Designing an antibody against DNA polymerase III subunit chi

The starting design is an antibody Fv, a paired heavy and light variable domain, directed at DNA polymerase III subunit chi from Alteromonas. All structures and outcomes here are computed predictions, untested by experiment.

Target: MPQVVFHALSSEQQAPQRACELVADAYTKRQRCRILCATQKQAEEVDELLWQFPADRFIPHNMYGEGPASGTPVEICWQPQQIEKCHVIVNLTDELVSNPQQFLFIYDFVPADEDAKQKARLRYKHYQQAGYAMQFESVEN

Starting design: VH: QVQLQQSGAELVKPGASVKLSCKASGYTFTNYDMNWVRQRPEQGLEWIGWINPYNGETQYNEKFKGKATLTTDTSSSTAYMQLSRLTSEDSAVYFCARESFANGMDYWGQGTLVTVSA VL: DIVMTQSPATLSVTPGDRVSLSCRASQSLSKLVHWYQQKSHESPRLLIKYLNKLESGIPSRFSGSGSGSDFTLSINSVEPEDVGVYYCQNGQGLPLTFGAGTKLELK

This is the structural model for those sequences.
């Protein structure tokens, strides 16, 4: 059963940058990751960002359809049908992740803007009502 | 400044229904779920359910299905709970409580005492 | 239903004491455990959210900790104003559930 983790964002933090941190951490744990973007343009931006950030680490990654035949630890996607079974999926879209049972971890985000939070709240409640193991990481330390 | 103002105490007979209100101010009403919680004399807290004012969706504790009905009026920023077929076991203080995120209840109303007596 | 078991039921303290209030869940939980304080004739007040995050406006003498099924609310130097009942809450599973409470009182 997947663990669904919602990560709160500070007003100074953007979801793509947080996503890069999360997949970098997952990579150190030898977990295979997918990042689901809302658009191909966003996927291209995340792909470029992951080459530059975190600056002190190298995270092997590719966009869907562009990697080696054996794949890479992190694959960046922009359509739900491009997602296959893996350990971690990072959701940068406003939609629910399809087929949640195929993942160990589902990472989602909660924007700082109160009006923007409502879509994230709907996704959170959907997973909770469906009986998934929920976790929330607040902005803090 | 977030405030939840609940309606006044109710004294009702067994078998009656009552509709409690919870008026919210100081925040965007549709951005937060509203919970309802019961506290019977010398007992702890019992979660009744929540309502999402954005889309009207509800989730009930199974124990309260058929007893409680949650609604909202977004134009007045007011949440309501109707309690039906009251018995003496329903005598309690009823709270509304705004949900932050992940089911933490960060602001509570003052409570409404419901007394069911023949 | 996830049962939240609190102990002790009553804790008598002297101002300045360090105290710990226990909450045990009937199954393993993540960080979705919340703590509330209810003073006499008042509504509950959120103290700690998400296991260990202090709510805005709550004195720093309060803290939360735990993992798995065992959770603790700590007060590092009790003040007279801390008298009341403390509840832990399961925020992870439905239905949402509360412990029976720990009453903190002065000796």
């Amino acid at each position: 059963m997947p663990q669904v983790v919602f990560h709160a964002l500070s007003s100074e933090q953007q979801a793509p940058q947080r996503a890069c941190e999360l997949v970098a951490d997952a990579y150190t744990k030898r977990q295979r990751c997918r990042i689901l973007c809302a658009t191909q343009k966003q996927a291209e931006e995340v792909d470029e960002l992951l080459w530059q950030f975190p600056a002190d680490r190298f995270i092997p990654h590719n966009m869907y359809g562009e990697g080696p035949a054996s794949g890479t630890p992190v694959e960046i996607c922009w359509q739900p049908q491009q997602i296959e079974k893996c350990h971690v999926i990072v959701n940068l879209t406003d939609e629910l992740v399809s087929n949640p049972q195929q993942f160990l971890f589902i990472y989602d985000f909660v924007p700082a803007d109160e009006d923007a939070k409502q879509k994230a709240r709907l996704r959170y409640k959907h997973y909770q009502q469906a009986g998934y193991a929920m976790q929330f990481e607040s902005v803090e330390n | 400044q977030v405030q939840l103002q609940q309606s006044g105490a109710e004294l009702v007979k067994p078998g009656a229904s009552v509709k409690l209100s919870c008026k919210a101010s100081g925040y965007t009403f549709t951005n937060y779920d509203m919970n309802w919680v019961r506290q019977r004399p010398e007992q702890g807290l019992e979660w009744i359910g929540w309502i999402n004012p954005y889309n009207g969706e509800t989730q009930y504790n199974e124990k309260f299905k058929g007893k409680a009905t949650l609604t909202t009026d977004t134009s007045s920023s007011t949440a309501y709970m109707q309690l039906s077929r009251l018995t003496s076991e329903d005598s309690a203080v009823y709270f509304c409580a705004r949900e932050s995120f992940a089911n933490g209840m960060d602001y509570w109303g003052q409570g409404t005492l419901v007394t069911v007596s023949a | 239903d996830i049962v939240m078991t609190q102990s002790p039921a009553t804790l008598s303290v002297t101002p300045g004491d360090r105290v710990s209030l226990s909450c045990r869940a009937s199954q393993s939980l993540s960080k979705l455990v919340h703590w509330y304080q209810q003073k006499s004739h008042e509504s509950p007040r959120l103290l700690i959210k998400y296991l260990n995050k202090l709510e805005s406006g709550i004195p720093s003498r309060f803290s939360g900790s735990g993992s798995g099924s065992d959770f603790t609310l700590s007060i590092n130097s009790v003040e007279p104003e801390d008298v009341g009942v403390y509840y832990c809450q399961n925020g992870q599973g439905l239905p949402l559930t509360f412990g029976a409470g720990t009453k903190l009182e002065l000796k």

Residues are numbered sequentially along each chain, without a standard antibody scheme. The heavy-chain loops lie along a target helix bearing Gln118, Arg121, Tyr124, Lys125, Gln128 and Gln129. Heavy-chain Asp33 and Glu99 form salt bridges to target Lys125, while heavy-chain Phe101 reaches between the helix and neighboring strands. The light chain covers the helix's end and the stretch from target Met134 to Ser138.

Trial 1. Does heavy-chain Asn31Arg + Asn52Ile + Asn103Tyr outperform the starting design? Asn31 hydrogen-bonds to target Asp115 and Arg121, Asn52 grazes target Gln118 and Leu122, and Asn103 hydrogen-bonds to target Gln128. Prediction: No, performance is on par, and the starting design stays. Arg31 rests on target Glu114, Ile52 on Leu122 and Lys125, and Tyr103 on Phe136. The added packing may simply offset the lost hydrogen bonds.

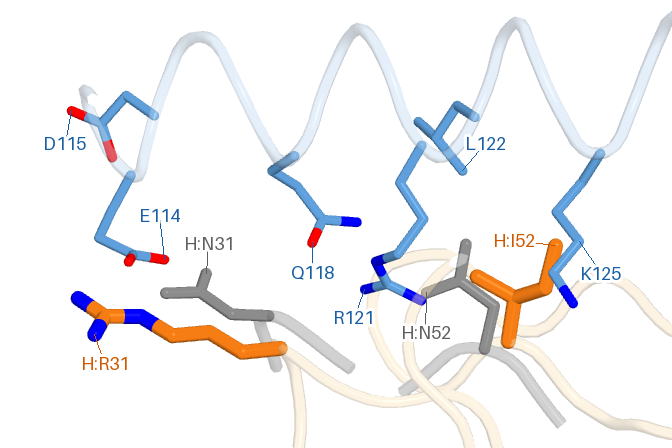
Heavy-chain Asn31Arg + Asn52Ile near target Glu114, Asp115 and Leu122, with old side chains gray, new ones orange and target residues blue. Here and below, any dashes link polar atoms that lie close in one sampled model; the discussion ignores those that don't recur across predictions.

Trial 2. Could heavy-chain Tyr54Arg + Phe101Arg + light-chain Tyr50His give a tighter hold? Tyr54 lies against target Gln118, and Tyr50 against Phe136 and Ser138. Phe101 nestles among target Phe6, Val110, Ala120, Arg121, Tyr124 and Phe136. Prediction: No, a far looser hold, and the set is dropped. The variant cannot be placed reliably, so its contacts are unknown. Plausibly, two added positive charges suit neither a largely hydrophobic pocket nor a helix already carrying arginine and lysine.

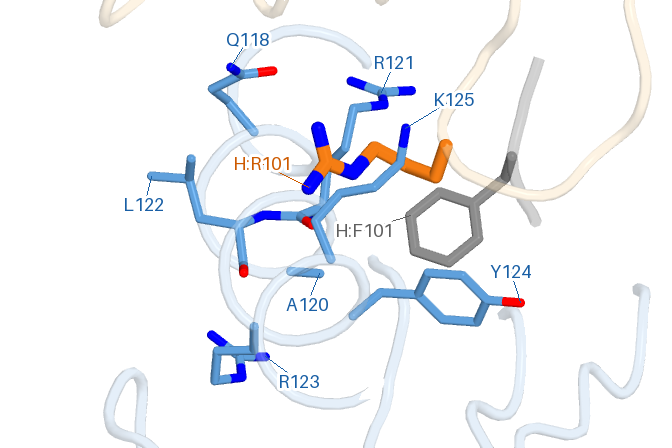
Heavy-chain Phe101Arg, laid onto the earlier design's pose, near target Ala120, Arg121 and Tyr124.

Trial 3. Does heavy-chain Tyr32His + Asn52Gln + Ala102Pro improve complementarity? Tyr32 hydrogen-bonds to target Glu114 and leans on Arg121. Asn52 makes only glancing contact, and Ala102 sits against target Tyr124 and Phe136. Prediction: Yes, binding improves, making this the best design so far. His32 only brushes target Arg121, but the longer Gln52 reaches a hydrogen bond with target Gln129. Pro102 keeps both aromatic neighbors and may stiffen its loop. These changes could outweigh some lost packing at heavy-chain Phe101, though their separate shares are unknown.

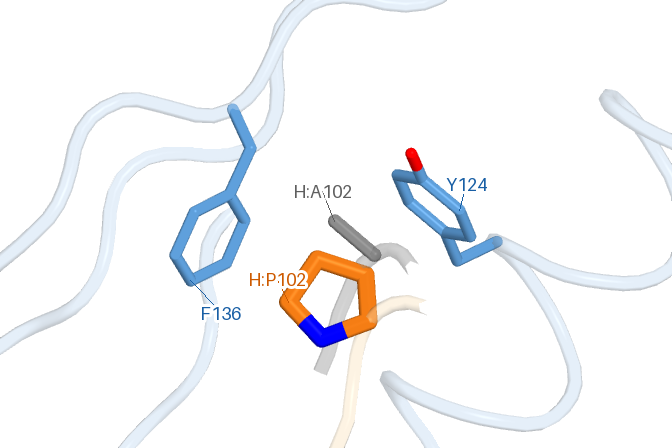
Heavy-chain Ala102Pro beside target Tyr124 and Phe136.

Trial 4. With heavy-chain His32Glu + Gln52Tyr + Asn55Val + light-chain Lys53Leu, would binding remain the same? Gln52 bonds to target Gln129, while His32 skims Arg121, Asn55 skims Leu122, and Lys53 skims Ser138 and Val139. Prediction: No, it would decrease greatly, so none is kept. Glu32 forms a salt bridge to target Arg121, Tyr52 bonds to Gln118 and spreads along the helix, Val55 meets Leu122, and Leu53 meets Glu140. However, heavy-chain Glu99 loses its bridge to target Lys125, and heavy-chain Phe101 leaves target Phe136. The new contacts apparently cost more valuable central ones.

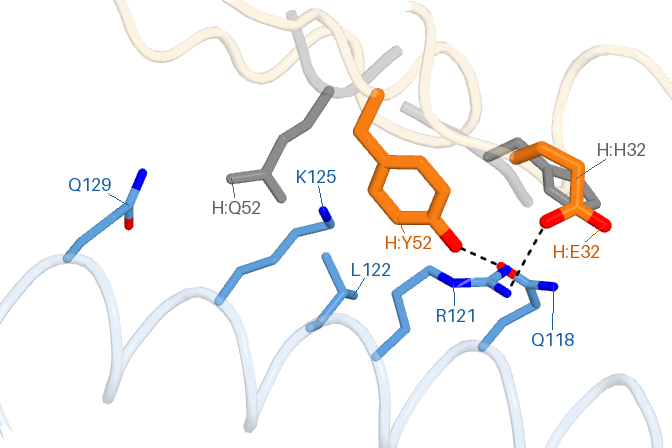
Heavy-chain Gln52Tyr + His32Glu with target Gln118, Arg121, Leu122, Lys125 and Gln129.

Trial 5. Does heavy-chain Glu57Asn outperform the best design so far? Glu57 hardly reaches target Gln129. Prediction: Yes, it does better and is carried forward. Asn57 hydrogen-bonds to that glutamine, although light-chain Leu94 stops packing against it. This lone mutation earns the credit, probably because a short, neutral amide can both donate and accept hydrogen bonds at a suitable distance.

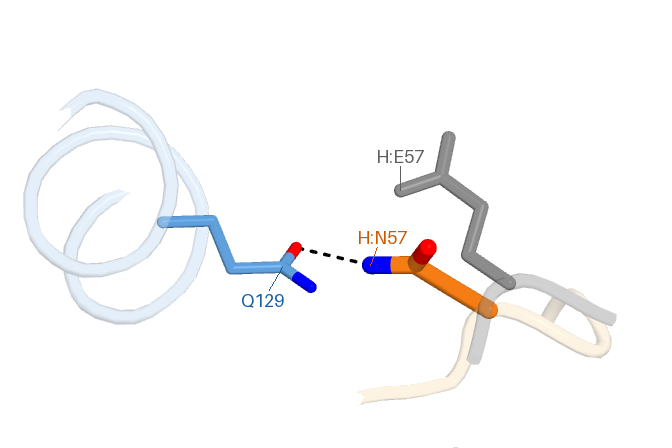
Heavy-chain Glu57Asn beside target Gln129.

Trial 6. Could heavy-chain Pro102Tyr tighten the hold? Pro102 rests against target Tyr124 and Phe136. Prediction: No, the hold is much looser, and proline stays. Tyr102 keeps only the contact with target Phe136. Aromatic neighbors do not necessarily call for another aromatic ring: tyrosine is probably too bulky here, and it also removes proline's backbone constraint.

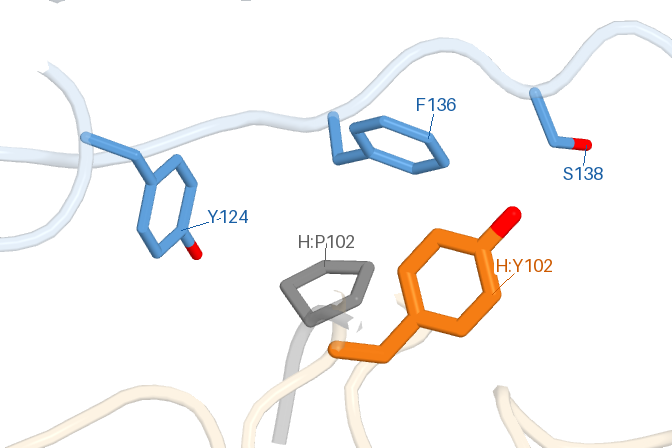
Heavy-chain Pro102Tyr near target Tyr124, Phe136 and Ser138.

Trial 7. Does heavy-chain Gln59Tyr + Phe101Trp + light-chain Leu94Trp make a better fit? Gln59 hydrogen-bonds to target Gln129, Phe101 touches target Val110, Arg121, Tyr124 and Phe136, and Leu94 lies on target Gln128. Prediction: No, binding worsens sharply, and the set is discarded. The antibody shifts position. Tyr59 moves to target Leu122 and Lys125, Trp94 also lands on Lys125, and Trp101 exchanges Phe136 for Ala120. Heavy-chain Asp33 loses its salt bridge. Three larger side chains may be more than the original arrangement can accommodate.

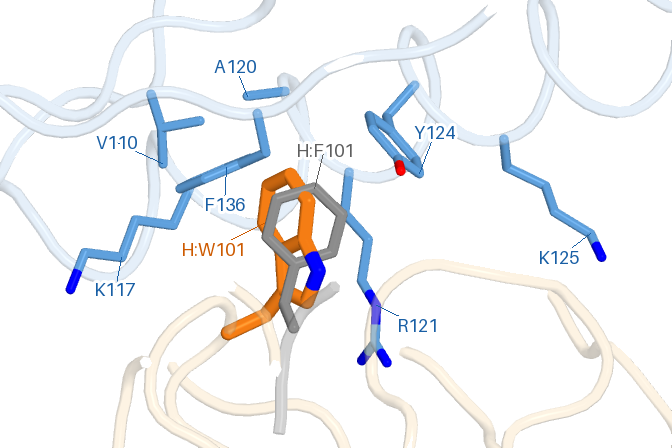
Heavy-chain Phe101Trp among target Val110, Ala120, Arg121, Tyr124 and Phe136.

Trial 8. Would binding remain the same after heavy-chain Asp33Glu + Asn57Phe + light-chain Leu51Ala? Asp33 pairs with target Lys125, Asn57 bonds to target Gln129, and Leu51 has no lasting target contact. Prediction: No, it would fall steeply, so the design is unchanged. Glu33 lies against target Arg121 and Lys125 without a salt bridge, and neither Phe57 nor Ala51 engages the target consistently. The missing bond to target Gln129 is a likely contributor, since phenylalanine's ring cannot replace an amide.

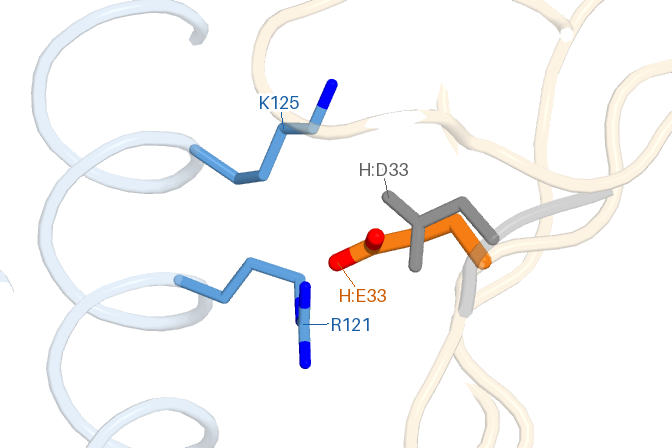
Heavy-chain Asp33Glu with target Arg121 and Lys125.

Trial 9. Does heavy-chain Thr58Ile + Phe101Tyr + Pro102Ile + light-chain Leu94Tyr surpass the best design so far? Thr58 bonds through its backbone to target Gln129, Phe101 and Pro102 share target Tyr124 and Phe136, and Leu94 touches target Gln128. Prediction: No, it underperforms and is set aside. Ile58 and Tyr94 preserve their positions' contacts, and Ile102 adds target Arg121. Tyr101, however, leaves the pocket and merely grazes that arginine. Its hydroxyl may be awkward to bury, or the branched neighbor may displace it.

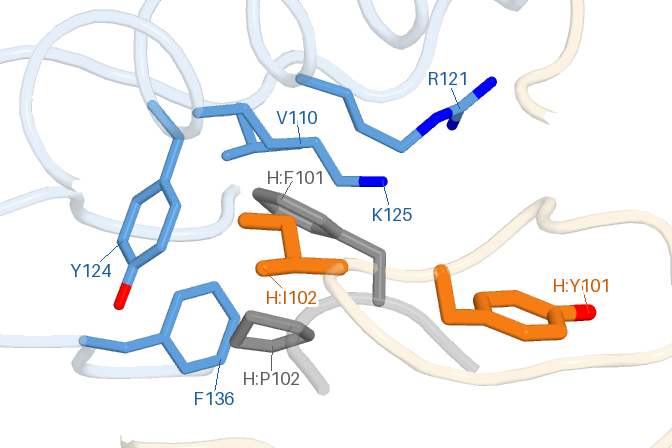
Heavy-chain Pro102Ile + Phe101Tyr near target Val110, Arg121, Tyr124 and Phe136.

Trial 10. Could heavy-chain Asp33Asn + Asn57Ile + light-chain Lys53Arg strengthen the grip? Asp33 pairs with target Lys125, Asn57 bonds to target Gln129, and Lys53 brushes target Ser138, Val139 and Asn141. Prediction: No, the grip is looser, and none is retained. Arg53 gains a hydrogen bond to target Ser138 and a salt bridge to Glu140, but Asn33 and Ile57 scarcely touch their former partners. Gains on the target's tail seem unable to repay losses on its helix.

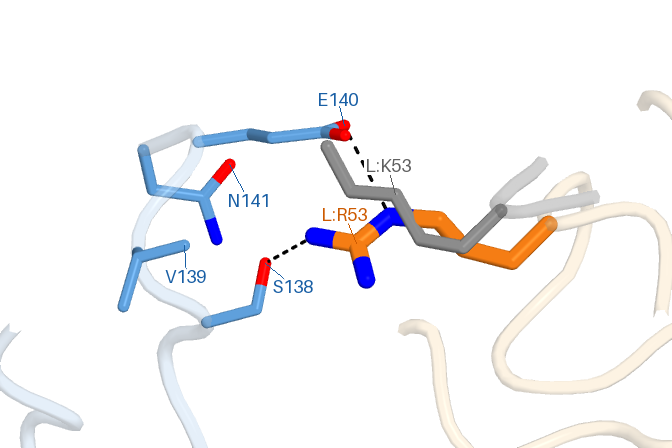
Light-chain Lys53Arg with target Ser138, Val139, Glu140 and Asn141.

Trial 11. Does heavy-chain Asp33Glu alone improve complementarity? Asp33 forms a salt bridge with target Lys125. Prediction: No, binding is essentially unchanged, and aspartate stays. Glu33 packs against the lysine without bridging it, while heavy-chain Asn31 gains a hydrogen bond to target Asp115. Either acid appears acceptable beside this positive patch, which suggests that the other mutations were needed for the drop in trial 8.

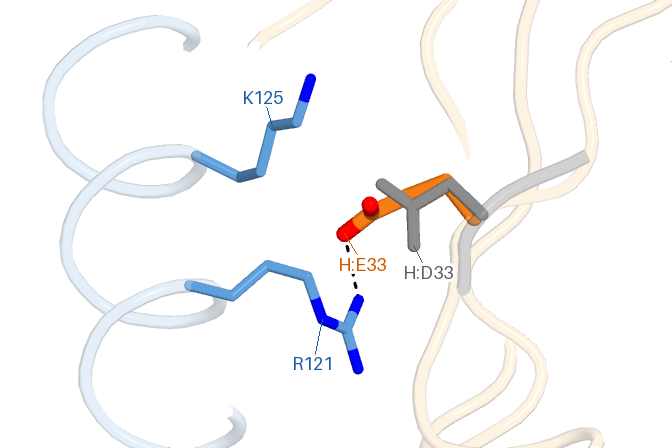
Heavy-chain Asp33Glu near target Arg121 and Lys125.

Trial 12. If heavy-chain Asp33Glu + Asn57Phe + Pro102Ala + light-chain Ser30Asn were introduced, would binding hold steady? Asp33 engages target Lys125, Asn57 engages Gln129, and Pro102 engages Tyr124 and Phe136. Ser30 has no stable partner. Prediction: No, it would decrease greatly, and the set is dropped. Glu33 bridges both target Arg121 and Lys125, and Asn30 bonds to target Gln3 and the Met134 backbone. Yet Phe57 turns to target Leu122, Ala102 loses target Phe136, heavy-chain Thr58 releases target Gln129, and heavy-chain Glu99 loses its salt bridge. Those losses probably dominate.

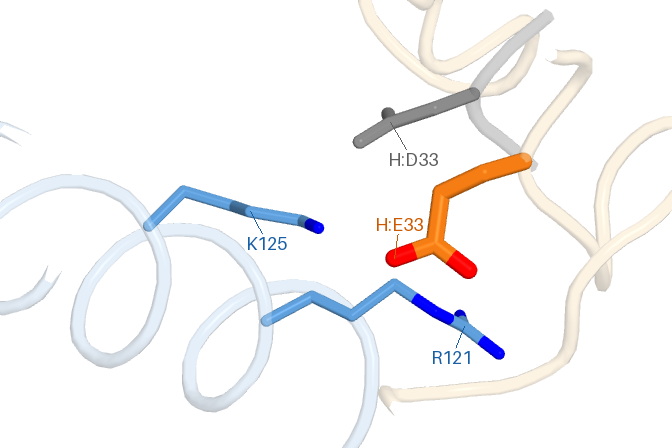
Heavy-chain Asp33Glu alongside target Arg121 and Lys125.

Trial 13. Does heavy-chain Thr58Tyr outperform the best design so far? Thr58 hydrogen-bonds to target Gln129 through its backbone. Prediction: No, the two are about level, and threonine remains. Tyr58 makes the same bond, as Ile58 does in trial 9. The side chain likely matters little because the backbone does the work.

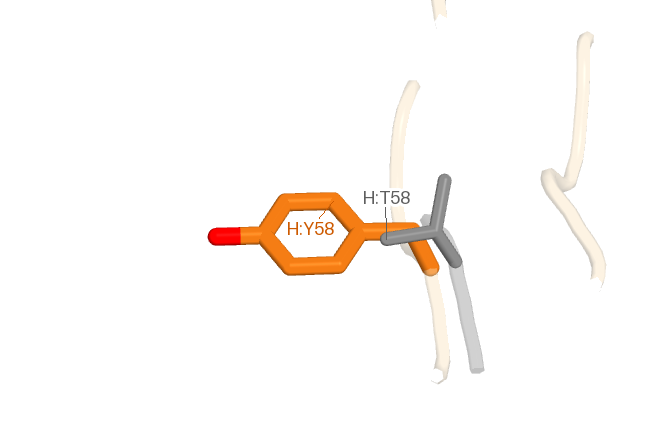
Heavy-chain Thr58Tyr, with no target residue close enough to be drawn.

Trial 14. Could heavy-chain Thr30Gly + Asp33Leu + Tyr54Phe + Asn55Asp give a tighter hold? The Thr30 backbone bonds to target Gln118, and Asp33 pairs with target Lys125. Tyr54 covers target Gln118 and Leu122, the latter also grazed by Asn55. Prediction: No, a far looser one, so none is adopted. Gly30 keeps the backbone bond, but Leu33 can only pack against the lysine, Phe54 retains only target Leu122, and Asp55 loses contact. Removing an acid from the positive patch may contribute, though no single cause is isolated.

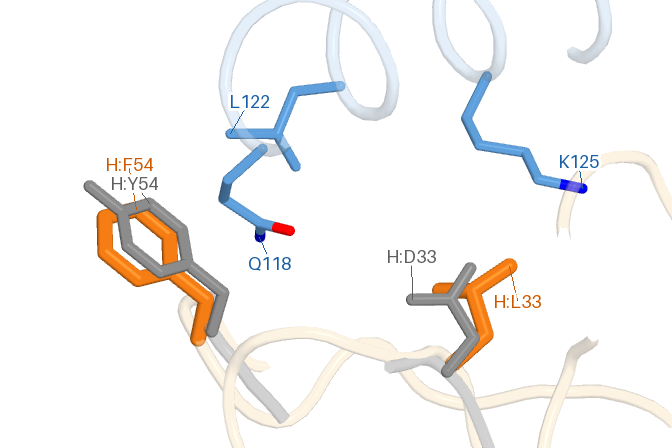
Heavy-chain Tyr54Phe + Asp33Leu with target Gln118, Leu122 and Lys125.

Trial 15. Does heavy-chain Asp33Glu + light-chain Ser30Asn + Gly93Leu + Leu96Tyr improve complementarity? Asp33 bridges to target Lys125, while the three light-chain residues have no consistent target contact. Prediction: Yes, binding improves, and all four enter the best design so far. Tyr96 hydrogen-bonds to target Lys125 and Gln128. Glu33 bridges to target Arg121, which heavy-chain His32 now also bonds to. Asn30 only brushes target Gln135, and Leu93 remains unengaged. Since Asp33Glu alone makes little difference, the light-chain mutations seem necessary. Tyrosine's reach and hydroxyl offer the likeliest explanation, although it is never tried alone.

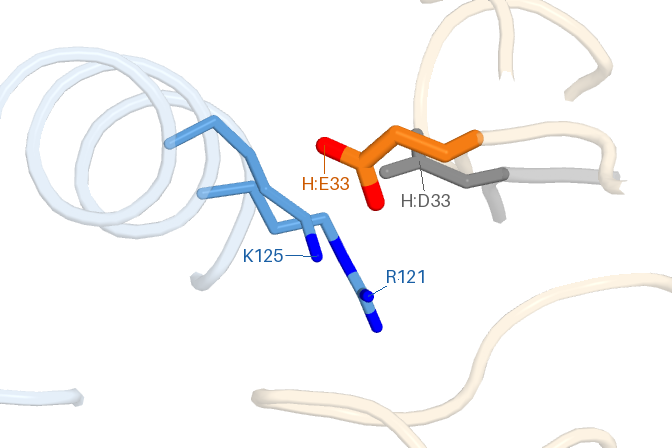
Heavy-chain Asp33Glu next to target Arg121 and Lys125.

Trial 16. Would heavy-chain Gln52Asn + Asn57Phe + light-chain Gly91Thr leave binding the same? Gln52 now rests on target Lys125, Asn57 bonds to Gln129, and Gly91 skims Gln128. Prediction: No, it would drop sharply, and the set is not kept. Thr91 gains a backbone bond to target Gln128, but Asn52 only grazes target Leu122 and Phe57 finds no steady partner. Heavy-chain His32 and Glu99 also lose bonds to target Arg121. The heavy chain's polar network seems to loosen at both ends.

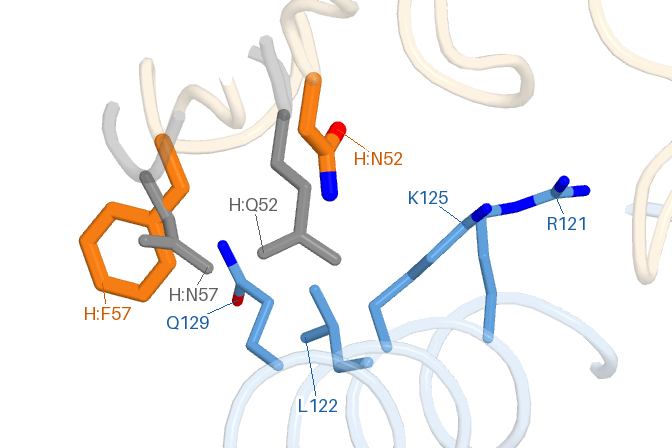
Heavy-chain Gln52Asn + Asn57Phe near target Leu122, Lys125 and Gln129.

Trial 17. Does heavy-chain Tyr54Phe + Gln59Phe + Pro102Thr surpass the best design so far? Tyr54 covers target Gln118 and Leu122, and Gln59 bonds to target Gln129. Pro102 touches target Tyr124 and Phe136 and makes a backbone bond to Lys125. Prediction: No, it falls far short and is discarded. Phe54 keeps its contacts, but Phe59 only packs against the glutamine, and Thr102 retains just target Phe136. Heavy-chain Asn31 and His32 lose hydrogen bonds too. Two new light-chain bonds to the target's strand apparently cannot compensate.

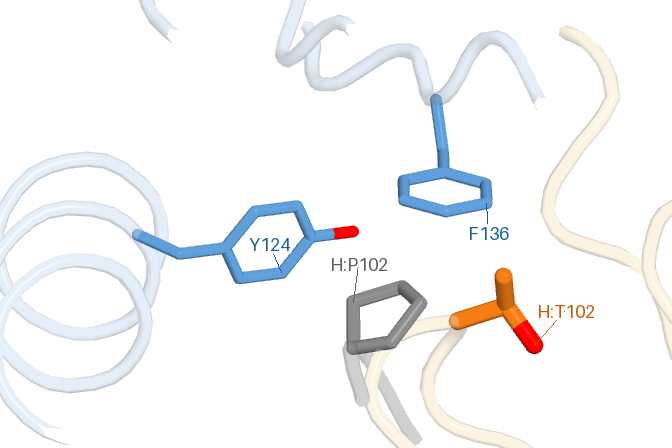
Heavy-chain Pro102Thr with target Tyr124 and Phe136.

The best design overall comes from trial 15 and is predicted, with a confidently modelled interface, to bind far better than the start. It carries heavy-chain Tyr32His + Asp33Glu + Asn52Gln + Glu57Asn + Ala102Pro and light-chain Ser30Asn + Gly93Leu + Leu96Tyr.

Final design: VH: QVQLQQSGAELVKPGASVKLSCKASGYTFTNHEMNWVRQRPEQGLEWIGWIQPYNGNTQYNEKFKGKATLTTDTSSSTAYMQLSRLTSEDSAVYFCARESFPNGMDYWGQGTLVTVSA VL: DIVMTQSPATLSVTPGDRVSLSCRASQSLNKLVHWYQQKSHESPRLLIKYLNKLESGIPSRFSGSGSGSDFTLSINSVEPEDVGVYYCQNGQLLPYTFGAGTKLELK

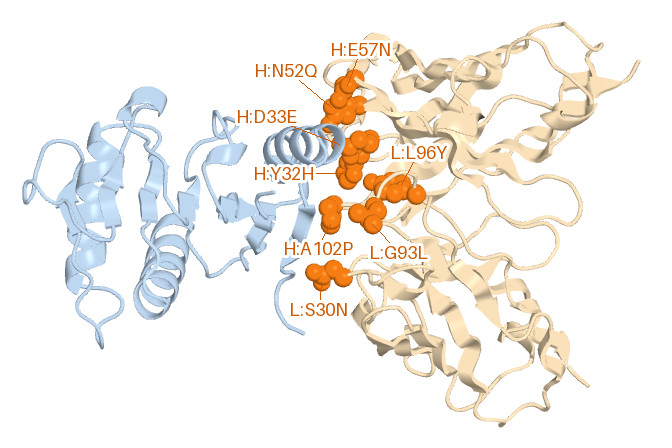
The final complex, with the target pale blue, the antibody pale orange and side chains that differ from the start as orange spheres.

For this target, the predictions favor a snug hydrophobic center surrounded by polar partners for the helix. Heavy-chain Phe101 fills the pocket lined by target Val110, Ala120, Arg121, Tyr124 and Phe136, with compact Pro102 beside it. Acids at heavy-chain 33 and 99 suit target Arg121 and Lys125. Amides at heavy-chain 57 and 59 suit target Gln129, while heavy-chain 58 tolerates a different side chain. Heavy-chain Tyr54 covers target Gln118 and Leu122, and light-chain Tyr96 supplies a hydroxyl for target Lys125 and Gln128.

The predictions disfavor bulk at heavy-chain 102. Less certainly, because these mutations come in groups, they disfavor replacing heavy-chain Phe101, neutralizing heavy-chain 33, or putting hydrophobic side chains at heavy-chain 57 and 59. They give no support to gaining contacts at the edge by giving up those at the center.